SutR is a helix-turn-helix transcriptional regulator from Actinomycetota. The site considered here is a face of β-strands and adjoining loops, where valine, leucine and threonine side chains lie among histidines and charged residues.

Target sequence: MAAHQNPDRSDDVALRVGHRIRRLREARGLSLSALAARAGVGKGLLSELEAGRRNPTLASLYALAGPLRVPLADLLGDEPGSVVDGDGARSRLLEVRTEDDGTTVEVYTLEHDPGVARRSPAHAPGVVEHLVTTRGRFRVVRHAPAGDEVYEAAVGQHVAWTSDVAHSYEAGPDGATAVLVITTPRA

The starting design is an 88-residue minibinder that meets this face with its second and third helices.

Starting sequence: MSKKEEKKLEELLKEAEELIKELEKLEDELEEPEEEAGVSDSLKEAFKAAKDLYRIAKKQKNKKLALEIMEFAVALLRAVKEQYKKKK

In silico complex, binder last:
């Protein structure tokens, strides 16, 4: 009798994410090397990700979401409530919706330990991010070609930026929490 | 979820609803032109985000998550109202 193997639940996430990446890449007409170049990731890393042989990281998912012109949530494929947690930063997806004009809206909560920064790679053209601080203070830096643009948001303050360049979110010395809203126009 | 947390969620829901009704009456004033130096400071966008949180929390089946989200929503609604008072 051949051994009956149930899927390992940790491997299921890597396989689902990897298959989604490959499907989206092929739908965009991109070769493996073209996507890797656009995302700024190694071709071998991308090959392993697509095959489900490497667990995705938040950094790798952000890097791929932009060139694939999809919200991060499409790569995760999880229901609302999904959490990406690591290195003193926690992002929780609360909702993904599509507006009538095809714009995708993602709503997250962010929670950063004291002084913790998280860097995000560039997203697709037209993507706008909105951050509203709910506790503490966030410092958002947009790493534009002409030089860093710094935005600071204390409790209740709103900042918005186009995220077509790399950017980072740094919590102040007491930590910080925020709502992050990402709008991605129809491709 | 404890009975204490359940009561807190009910209280926050009522407060959020009252703040939203109050701020919606002032919404045209939140849209006034912004002539501030700096990158962004939009009470309208902050209010929109708070309303999103409120709606998401009301639809949330996980009551502990709903409470957490509603705390964010109410904190933000209070902040929007306070900033509006400062601009008057």
């Amino acid at each position: 009798m051949a051994a009956h193997q149930n899927p390992d639940r940790s491997d299921d996430v890597a396989l689902r994410v990897g298959h989604r990446i490959r499907r989206l890449r092929e739908a965009r007409g991109l070769s493996l090397s073209a996507l890797a170049a656009r995302a700024g990731v190694g071709k071998g890393l991308l090959s392993e990700l697509e095959a489900g042989r490497r667990n995705p990281t938040l950094a790798s998912l952000y890097a791929l979401a932009g060139p694939l012109r999809v919200p991060l949530a499409d790569l995760l494929g999880d229901e609302p409530g999904s959490v990406v947690d690591g290195d003193g930063a926690r992002s929780r997806l609360l909702e993904v919706r599509t507006e009538d004009d095809g714009t995708t809206v993602e709503v997250y909560t962010l929670e950063h330990d004291p002084g913790v920064a998280r860097r995000s790679p560039a997203h697709a053209p037209g993507v706008v991010e909105h951050l509203v601080t709910t506790r503490g203070r966030f410092r958002v830096v947009r790493h534009a070609p002409a030089g860093d643009e710094v935005y600071e948001a204390a409790v209740g303050q709103h900042v918005a930026w186009t995220s077509d360049v790399a950017h980072s979110y740094e919590a102040g010395p007491d930590g910080a929490t925020a709502v992050l809203v990402i709008t991605t126009p129809r491709a | 979820m404890s009975k204490k947390e359940e009561k807190k969620l009910e209280e926050l829901l009522k407060e959020a609803e009252e703040l939203i009704k109050e701020l919606e009456k002032l919404e045209d004033e939140l849209e006034e032109p912004e002539e501030e130096a700096g990158v962004s400071d939009s009470l309208k966008e902050a209010f929109k985000a708070a309303k999103d949180l409120y709606r998401i929390a009301k639809k949330q089946k996980n009551k502990k998550l709903a409470l957490e989200i509603m705390e964010f929503a109410v904190a933000l609604l209070r902040a929007v109202k306070e900033q509006y008072k400062k601009k008057k």

All structures and binding outcomes below are computed predictions, not laboratory measurements. Each round introduces mutations into the parent, the best design so far. Mutations always belong to the binder, and residues cited with numbers of 80 or above belong to the target.

## Round 1: Glu45→Val

With Glu45→Val in place, predicted binding is about the same as for the parent. On helix 2, the glutamate rests against target His158, whereas valine meets His130. One contact may simply compensate for the other, and the negative charge appears dispensable. The parent is retained.

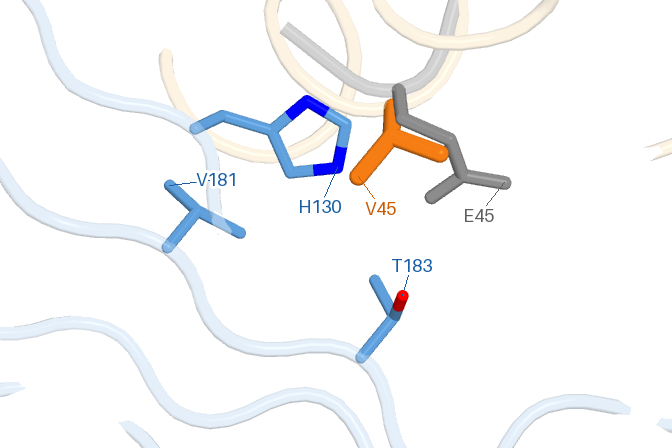
Glu45→Val near target His130, Val181 and Thr183, with the parent overlaid on the new pose; the old side chain is gray, the new one orange and target residues blue. Here and below, any dashes link polar atoms that lie close in one sampled model; a bond that most other predictions lack is treated as absent in the text.

## Round 2: Ile20→Phe, Glu29→Asp and Phe72→Arg

Ile20→Phe, Glu29→Asp and Phe72→Arg enter together: predicted binding improves greatly over the parent. Positions 20 and 29, on helix 1, make no lasting target contact before or after. On helix 3, Arg72 keeps the phenylalanine's contacts with target Thr109, Thr134 and Thr177 and adds hydrogen bonds to the backbone of Leu110 and Ala178. Binder Ala49 also comes against target Val132.

The threonine-rich patch plausibly prefers a side chain that can hydrogen-bond, although the three mutations are not tested separately. This variant becomes the parent.

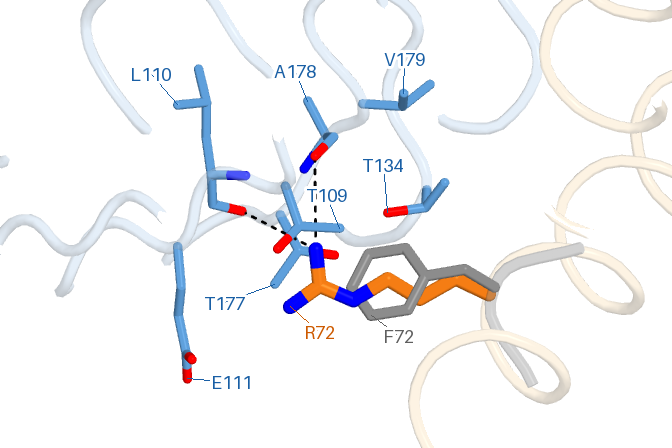
Phe72→Arg among target Thr109, Leu110, Thr134, Thr177 and Ala178.

## Round 3: Ser42→Val

With Ser42→Val, predicted affinity falls sharply. The serine, on helix 2, only grazes target His158, yet the variant cannot be placed reliably on the target. Valine removes a hydroxyl and adds a branch next to the backbone, so the position may need polarity, small size or both. Serine stays.

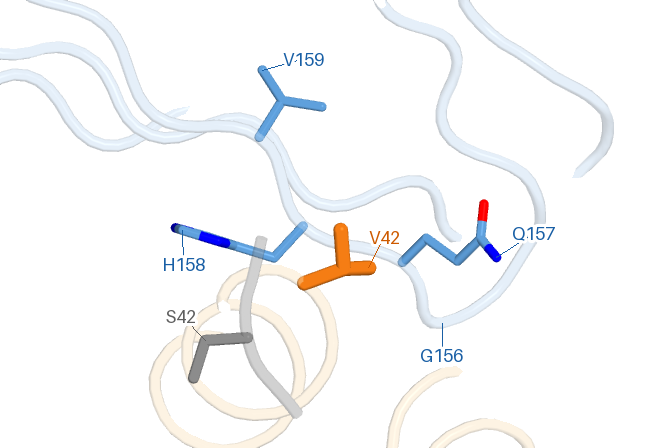
Ser42→Val overlaid on the parent's pose, beside target Gly156, Gln157, His158 and Val159.

## Round 4: Ile56→Val and Leu65→Asp

Once Ile56→Val and Leu65→Asp are in the sequence, affinity is expected to be much lower. In the parent, Ile56 on helix 2 lies against target Leu94, Glu95 and Val107, and Leu65 on helix 3 against Arg92. The variant yields no dependable complex. Shortening one nonpolar side chain and charging the other probably erodes this packing, but either could dominate. Neither is kept.

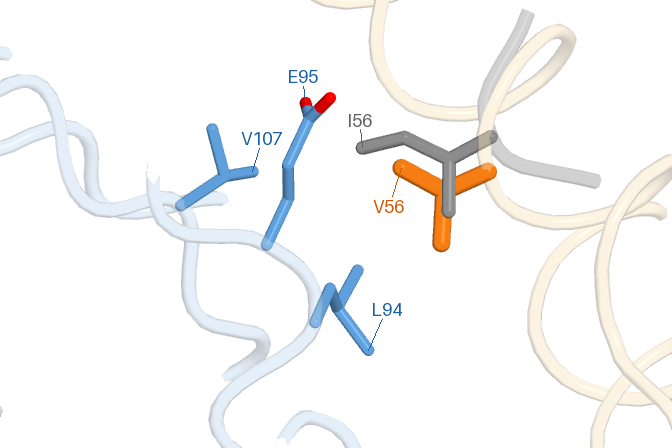
Ile56→Val beside target Leu94, Glu95 and Val107.

## Round 5: Ser42→Thr, Ile56→Trp and Arg72→His

In terms of predicted binding, Ser42→Thr, Ile56→Trp and Arg72→His make the binder far inferior to the parent. They alter three contact points, by target His158, Leu94 and Thr109 respectively, and no clear binding mode emerges. Threonine adds a branch, tryptophan adds considerable bulk and histidine shortens the reach of position 72. Crowding is one possible cause, but no single mutation can be blamed. The parent stands.

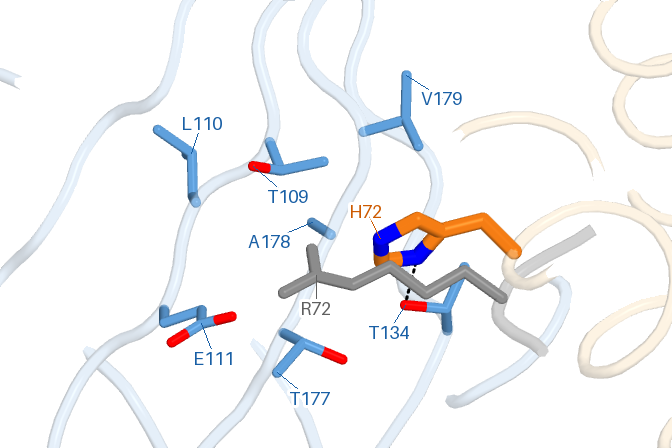
Arg72→His near target Thr109, Leu110, Thr134, Thr177 and Ala178.

## Round 6: Ser40→Phe

Should Ser40→Phe be adopted, the target is predicted to be held much more weakly. Ser40, on helix 2, has no persistent partner. The new ring reaches target His158 and Ala160, while binder Ala49 loses target Val132. The bulky ring may prop the helix away from the strands, so that an added contact costs more than it supplies. The mutation is discarded.

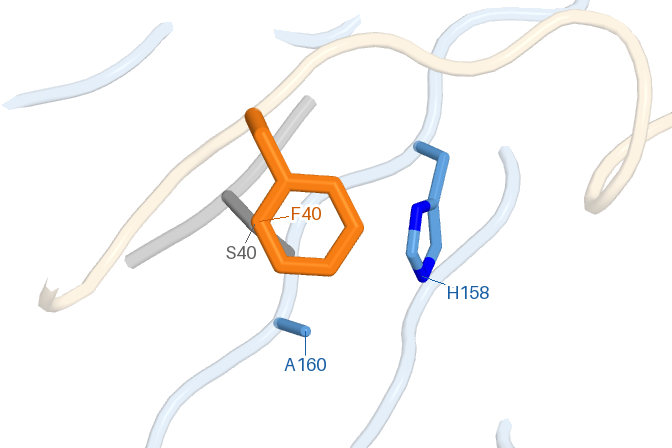
Ser40→Phe beside target His158 and Ala160.

## Round 7: Ala46→Gly and Asp52→Gly

With Ala46→Gly and Asp52→Gly in place, modelled binding is far weaker than for the parent. Ala46 lightly brushes target Val132, Gly156 and His158, and Asp52 forms a salt bridge with target Arg97. Neither glycine maintains a contact. Besides removing the ion pair, two flexible glycines may destabilize helix 2, and these effects cannot be separated here. The parent is unchanged.

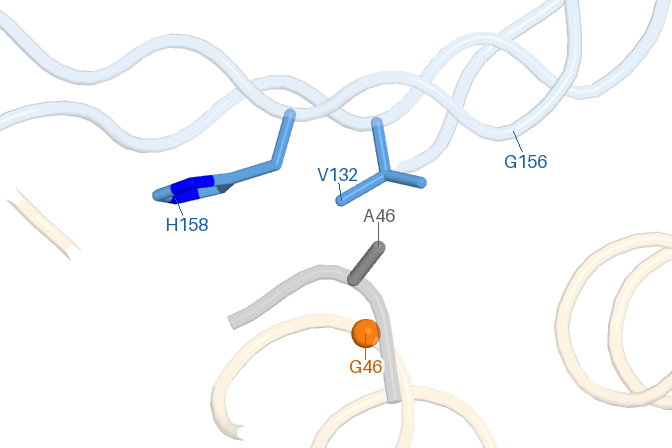
Ala46→Gly facing target Val132, Gly156 and His158.

## Round 8: Ile56→His

Ile56→His is made alone: predicted binding deteriorates severely. Isoleucine fits against target Leu94, Glu95 and Val107, whereas the histidine variant has no well-defined placement. A flat, polar ring is probably a poor match for the leucine and valine surface. Because the change is isolated, it points directly to the importance of Ile56, which is retained.

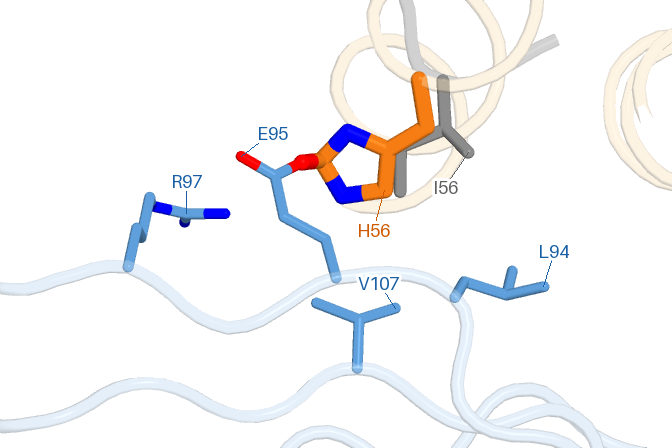
Ile56→His near target Leu94, Glu95, Arg97 and Val107.

## Round 9: Gly38→Ser and Ala46→Leu

With Gly38→Ser and Ala46→Leu, computed affinity falls. Position 38, on helix 2, has no stable target contact in either form. Leu46 presses on target Val132 and His158, which alanine only skims, and the binder shifts. Binder Glu45, Ala49 and Ile56 lose target His158, Val132 and Val107, respectively, and Asp52 approaches the like-charged target Glu95. The leucine seems to need more room than the original arrangement offers. Both mutations are dropped.

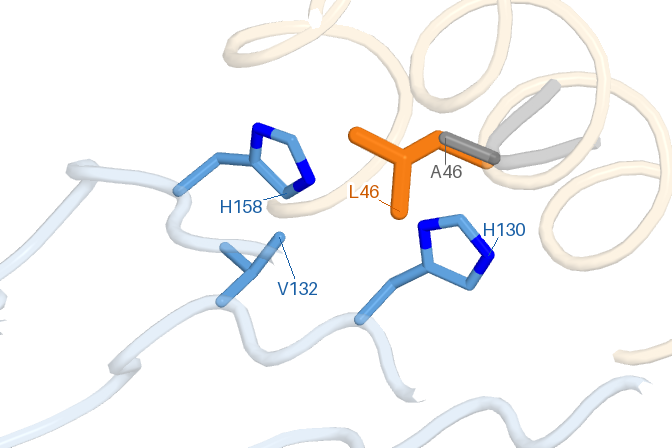
Ala46→Leu near target His130, Val132 and His158, with the parent overlaid on the new pose.

## Round 10: Ser40→Arg, Leu65→Phe and Arg72→Leu

Once Ser40→Arg, Leu65→Phe and Arg72→Leu are introduced, expected affinity is much lower. Position 40 still lacks a regular partner, and Phe65 extends the leucine's contact with target Arg92 to Gly81 and Leu94. Leu72 keeps only target Thr109, giving up Thr134, Thr177 and the backbone hydrogen bonds. That loss is a likely contributor, although the other mutations may share responsibility. The parent is kept.

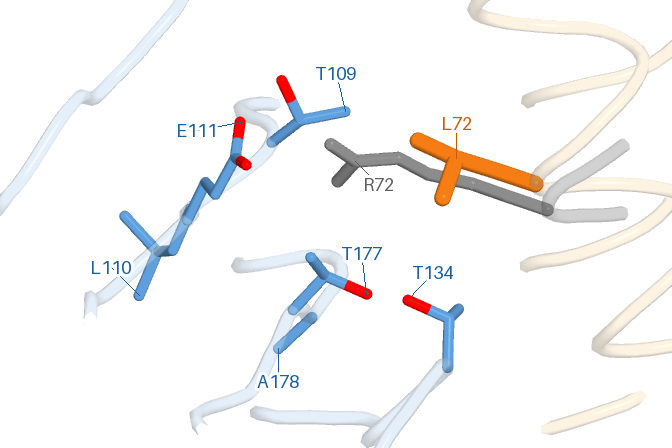
Arg72→Leu among target Thr109, Leu110, Thr134, Thr177 and Ala178.

## Round 11: Asp29→Glu and Ala49→Ile

In predicted binding, Asp29→Glu and Ala49→Ile make the binder superior to the parent. Position 29 returns to its starting residue and remains off the interface. On helix 2, Ala49 touches only target Val132, whereas isoleucine also reaches Val179 and Val181. Fuller coverage of this hydrophobic cluster is the likeliest explanation, though the mutations are not separated.

Elsewhere, binder Leu65 moves from target Arg92 to Pro80 and Gly81, Ile56 loses Leu94, Arg72 loses its hydrogen bond to Leu110, and Asp52 nears Glu95. The variant becomes the parent.

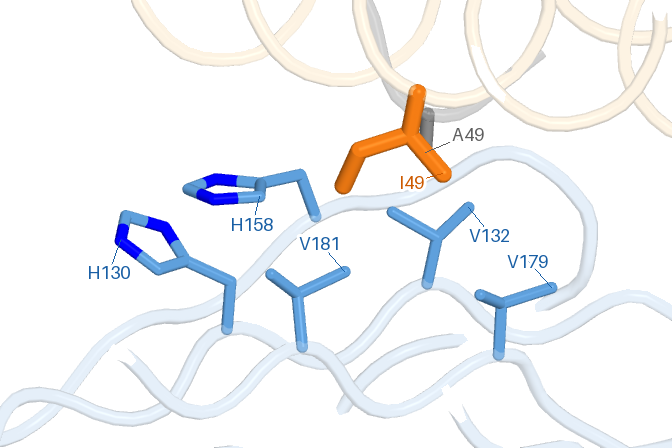
Ala49→Ile facing target His130, Val132, His158, Val179 and Val181.

## Round 12: Ile49→Lys, Leu53→Lys and Ile56→Val

Should Ile49→Lys, Leu53→Lys and Ile56→Val be adopted, the predicted hold on the target is far weaker. In the parent, Ile49 covers the valine cluster, Leu53 meets target Val179, and Ile56 meets Glu95 and Val107. No trustworthy complex is obtained for the variant. Burying lysines against valines would strip water from their charges without supplying partners, and trimming position 56 may add to the cost. None is carried forward.

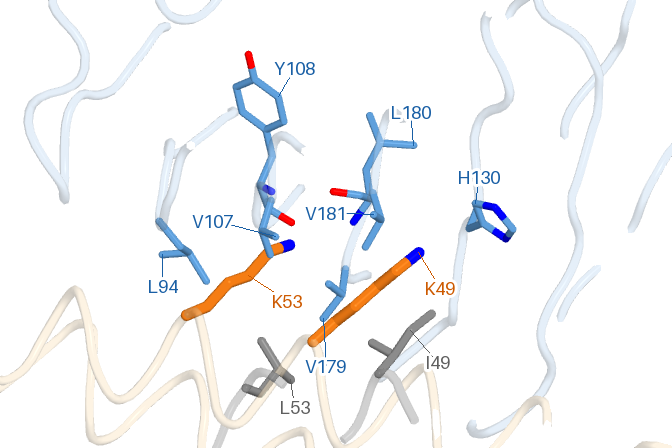
Ile49→Lys and Leu53→Lys overlaid on the parent's pose, near target Leu94, Val107, His130, Val179 and Val181.

## Round 13: Glu45→Leu and Ile69→Val

With Glu45→Leu and Ile69→Val in place, predicted binding is much weaker than for the parent. Leu45 keeps target His158 and adds His130, while Val69 on helix 3 still touches Leu94. Binder Ser42, however, loses the hydrogen bond it makes in the parent to the backbone of target His158. Ile56 also trades target Val107 for Leu94, and Leu65 trades Pro80 for Arg92. These rearrangements may matter, but contacts at the mutated positions do not explain so large a decline. The parent stays.

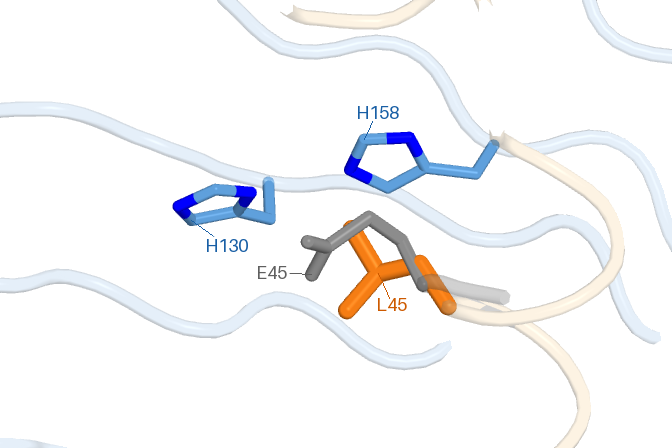
Glu45→Leu beside target His130 and His158.

## Round 14: Glu45→Asp and Arg72→Glu

Glu45→Asp and Arg72→Glu are combined: computed binding holds roughly steady. Asp45 preserves the contact with target His158. Glu72 exchanges arginine's contacts with target Thr109 and Thr177, and its bond to the Ala178 backbone, for a hydrogen bond to Thr134. Tolerance of this charge reversal suggests that hydrogen bonding matters more here than positive charge. With no clear gain, the parent is retained.

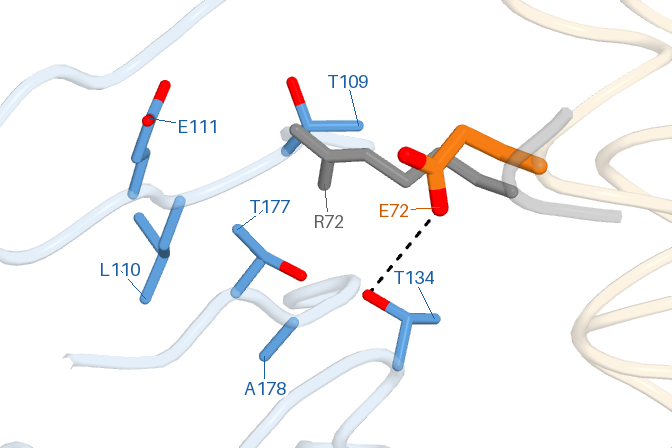
Arg72→Glu among target Thr109, Thr134, Thr177 and Ala178.

## Round 15: Ala46→Arg

With Ala46→Arg, modelled affinity falls steeply. Alanine sits against target Val132; arginine instead lies along Gly156, Gln157 and His158 and hydrogen-bonds to the Gly156 backbone. Some contacts appear elsewhere, but binder Ile49 loses target Val132 and Ser42 loses its bond to His158. As with leucine, a large residue at position 46 appears to unseat its neighbors. Alanine is kept.

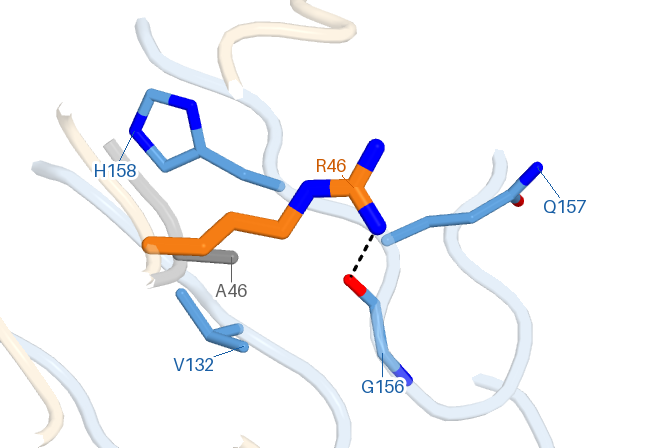
Ala46→Arg beside target Val132, Gly156, Gln157 and His158.

## Round 16: Arg72→His

Once Arg72→His is in the sequence, predicted affinity is higher. Histidine keeps target Thr109, gives up Thr177 and the bond to Ala178, and settles against Thr134 and Val179, hydrogen-bonding to Thr134. Its compact polar ring apparently suits threonines, which offer both methyl groups and hydroxyls. The result suggests that the accompanying mutations drive the loss in round 5, although the parent there is different. This mutation is kept.

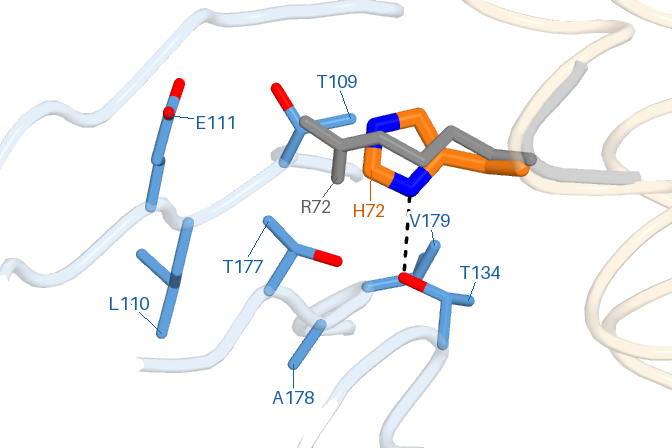
Arg72→His among target Thr109, Thr134, Thr177, Ala178 and Val179.

## The resulting design

The round 16 variant is the best overall, with predicted binding far stronger than at the start. It carries Ile20→Phe, Ala49→Ile and Phe72→His, of which the first has no demonstrated role at the interface.

Final sequence: MSKKEEKKLEELLKEAEELFKELEKLEDELEEPEEEAGVSDSLKEAFKIAKDLYRIAKKQKNKKLALEIMEHAVALLRAVKEQYKKKK

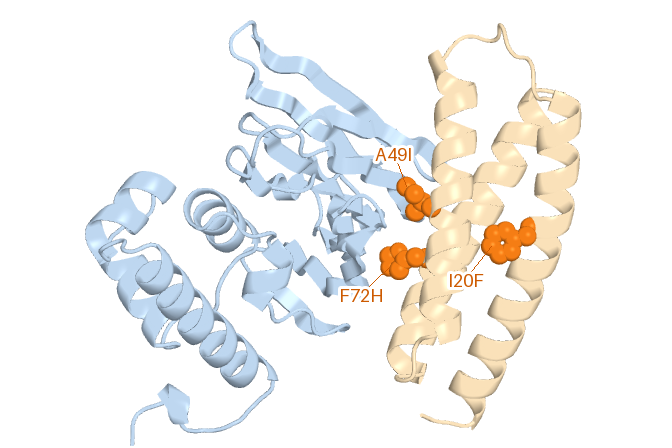
The final complex, with the target pale blue, the binder pale orange and side chains that differ from the start as orange spheres.

The predictions favor a nonpolar core on binder helices 2 and 3. Ile49 covers target Val132, Val179 and Val181, supported by Leu53 on Val179, Ile56 on Val107, Ile69 on Leu94 and Leu76 on Val132. At position 72 they favor a side chain that can hydrogen-bond within the threonine patch, with histidine the best of those tried. Around this core, binder Ser42 bonds to the target His158 backbone, and salt bridges join Asp52 to target Arg97, Arg55 and Lys59 to Glu95, and Glu68 to Arg92.

Near target His158, the predictions favor small residues: serine at binder positions 40 and 42 and alanine at 46. They disfavor bulk at 40 or 46, even when it adds contacts, as well as valine at 42 and histidine at 56. Less directly, combined mutations argue against lysines facing the valine cluster, glycines at 46 and 52, and shortening the core isoleucines.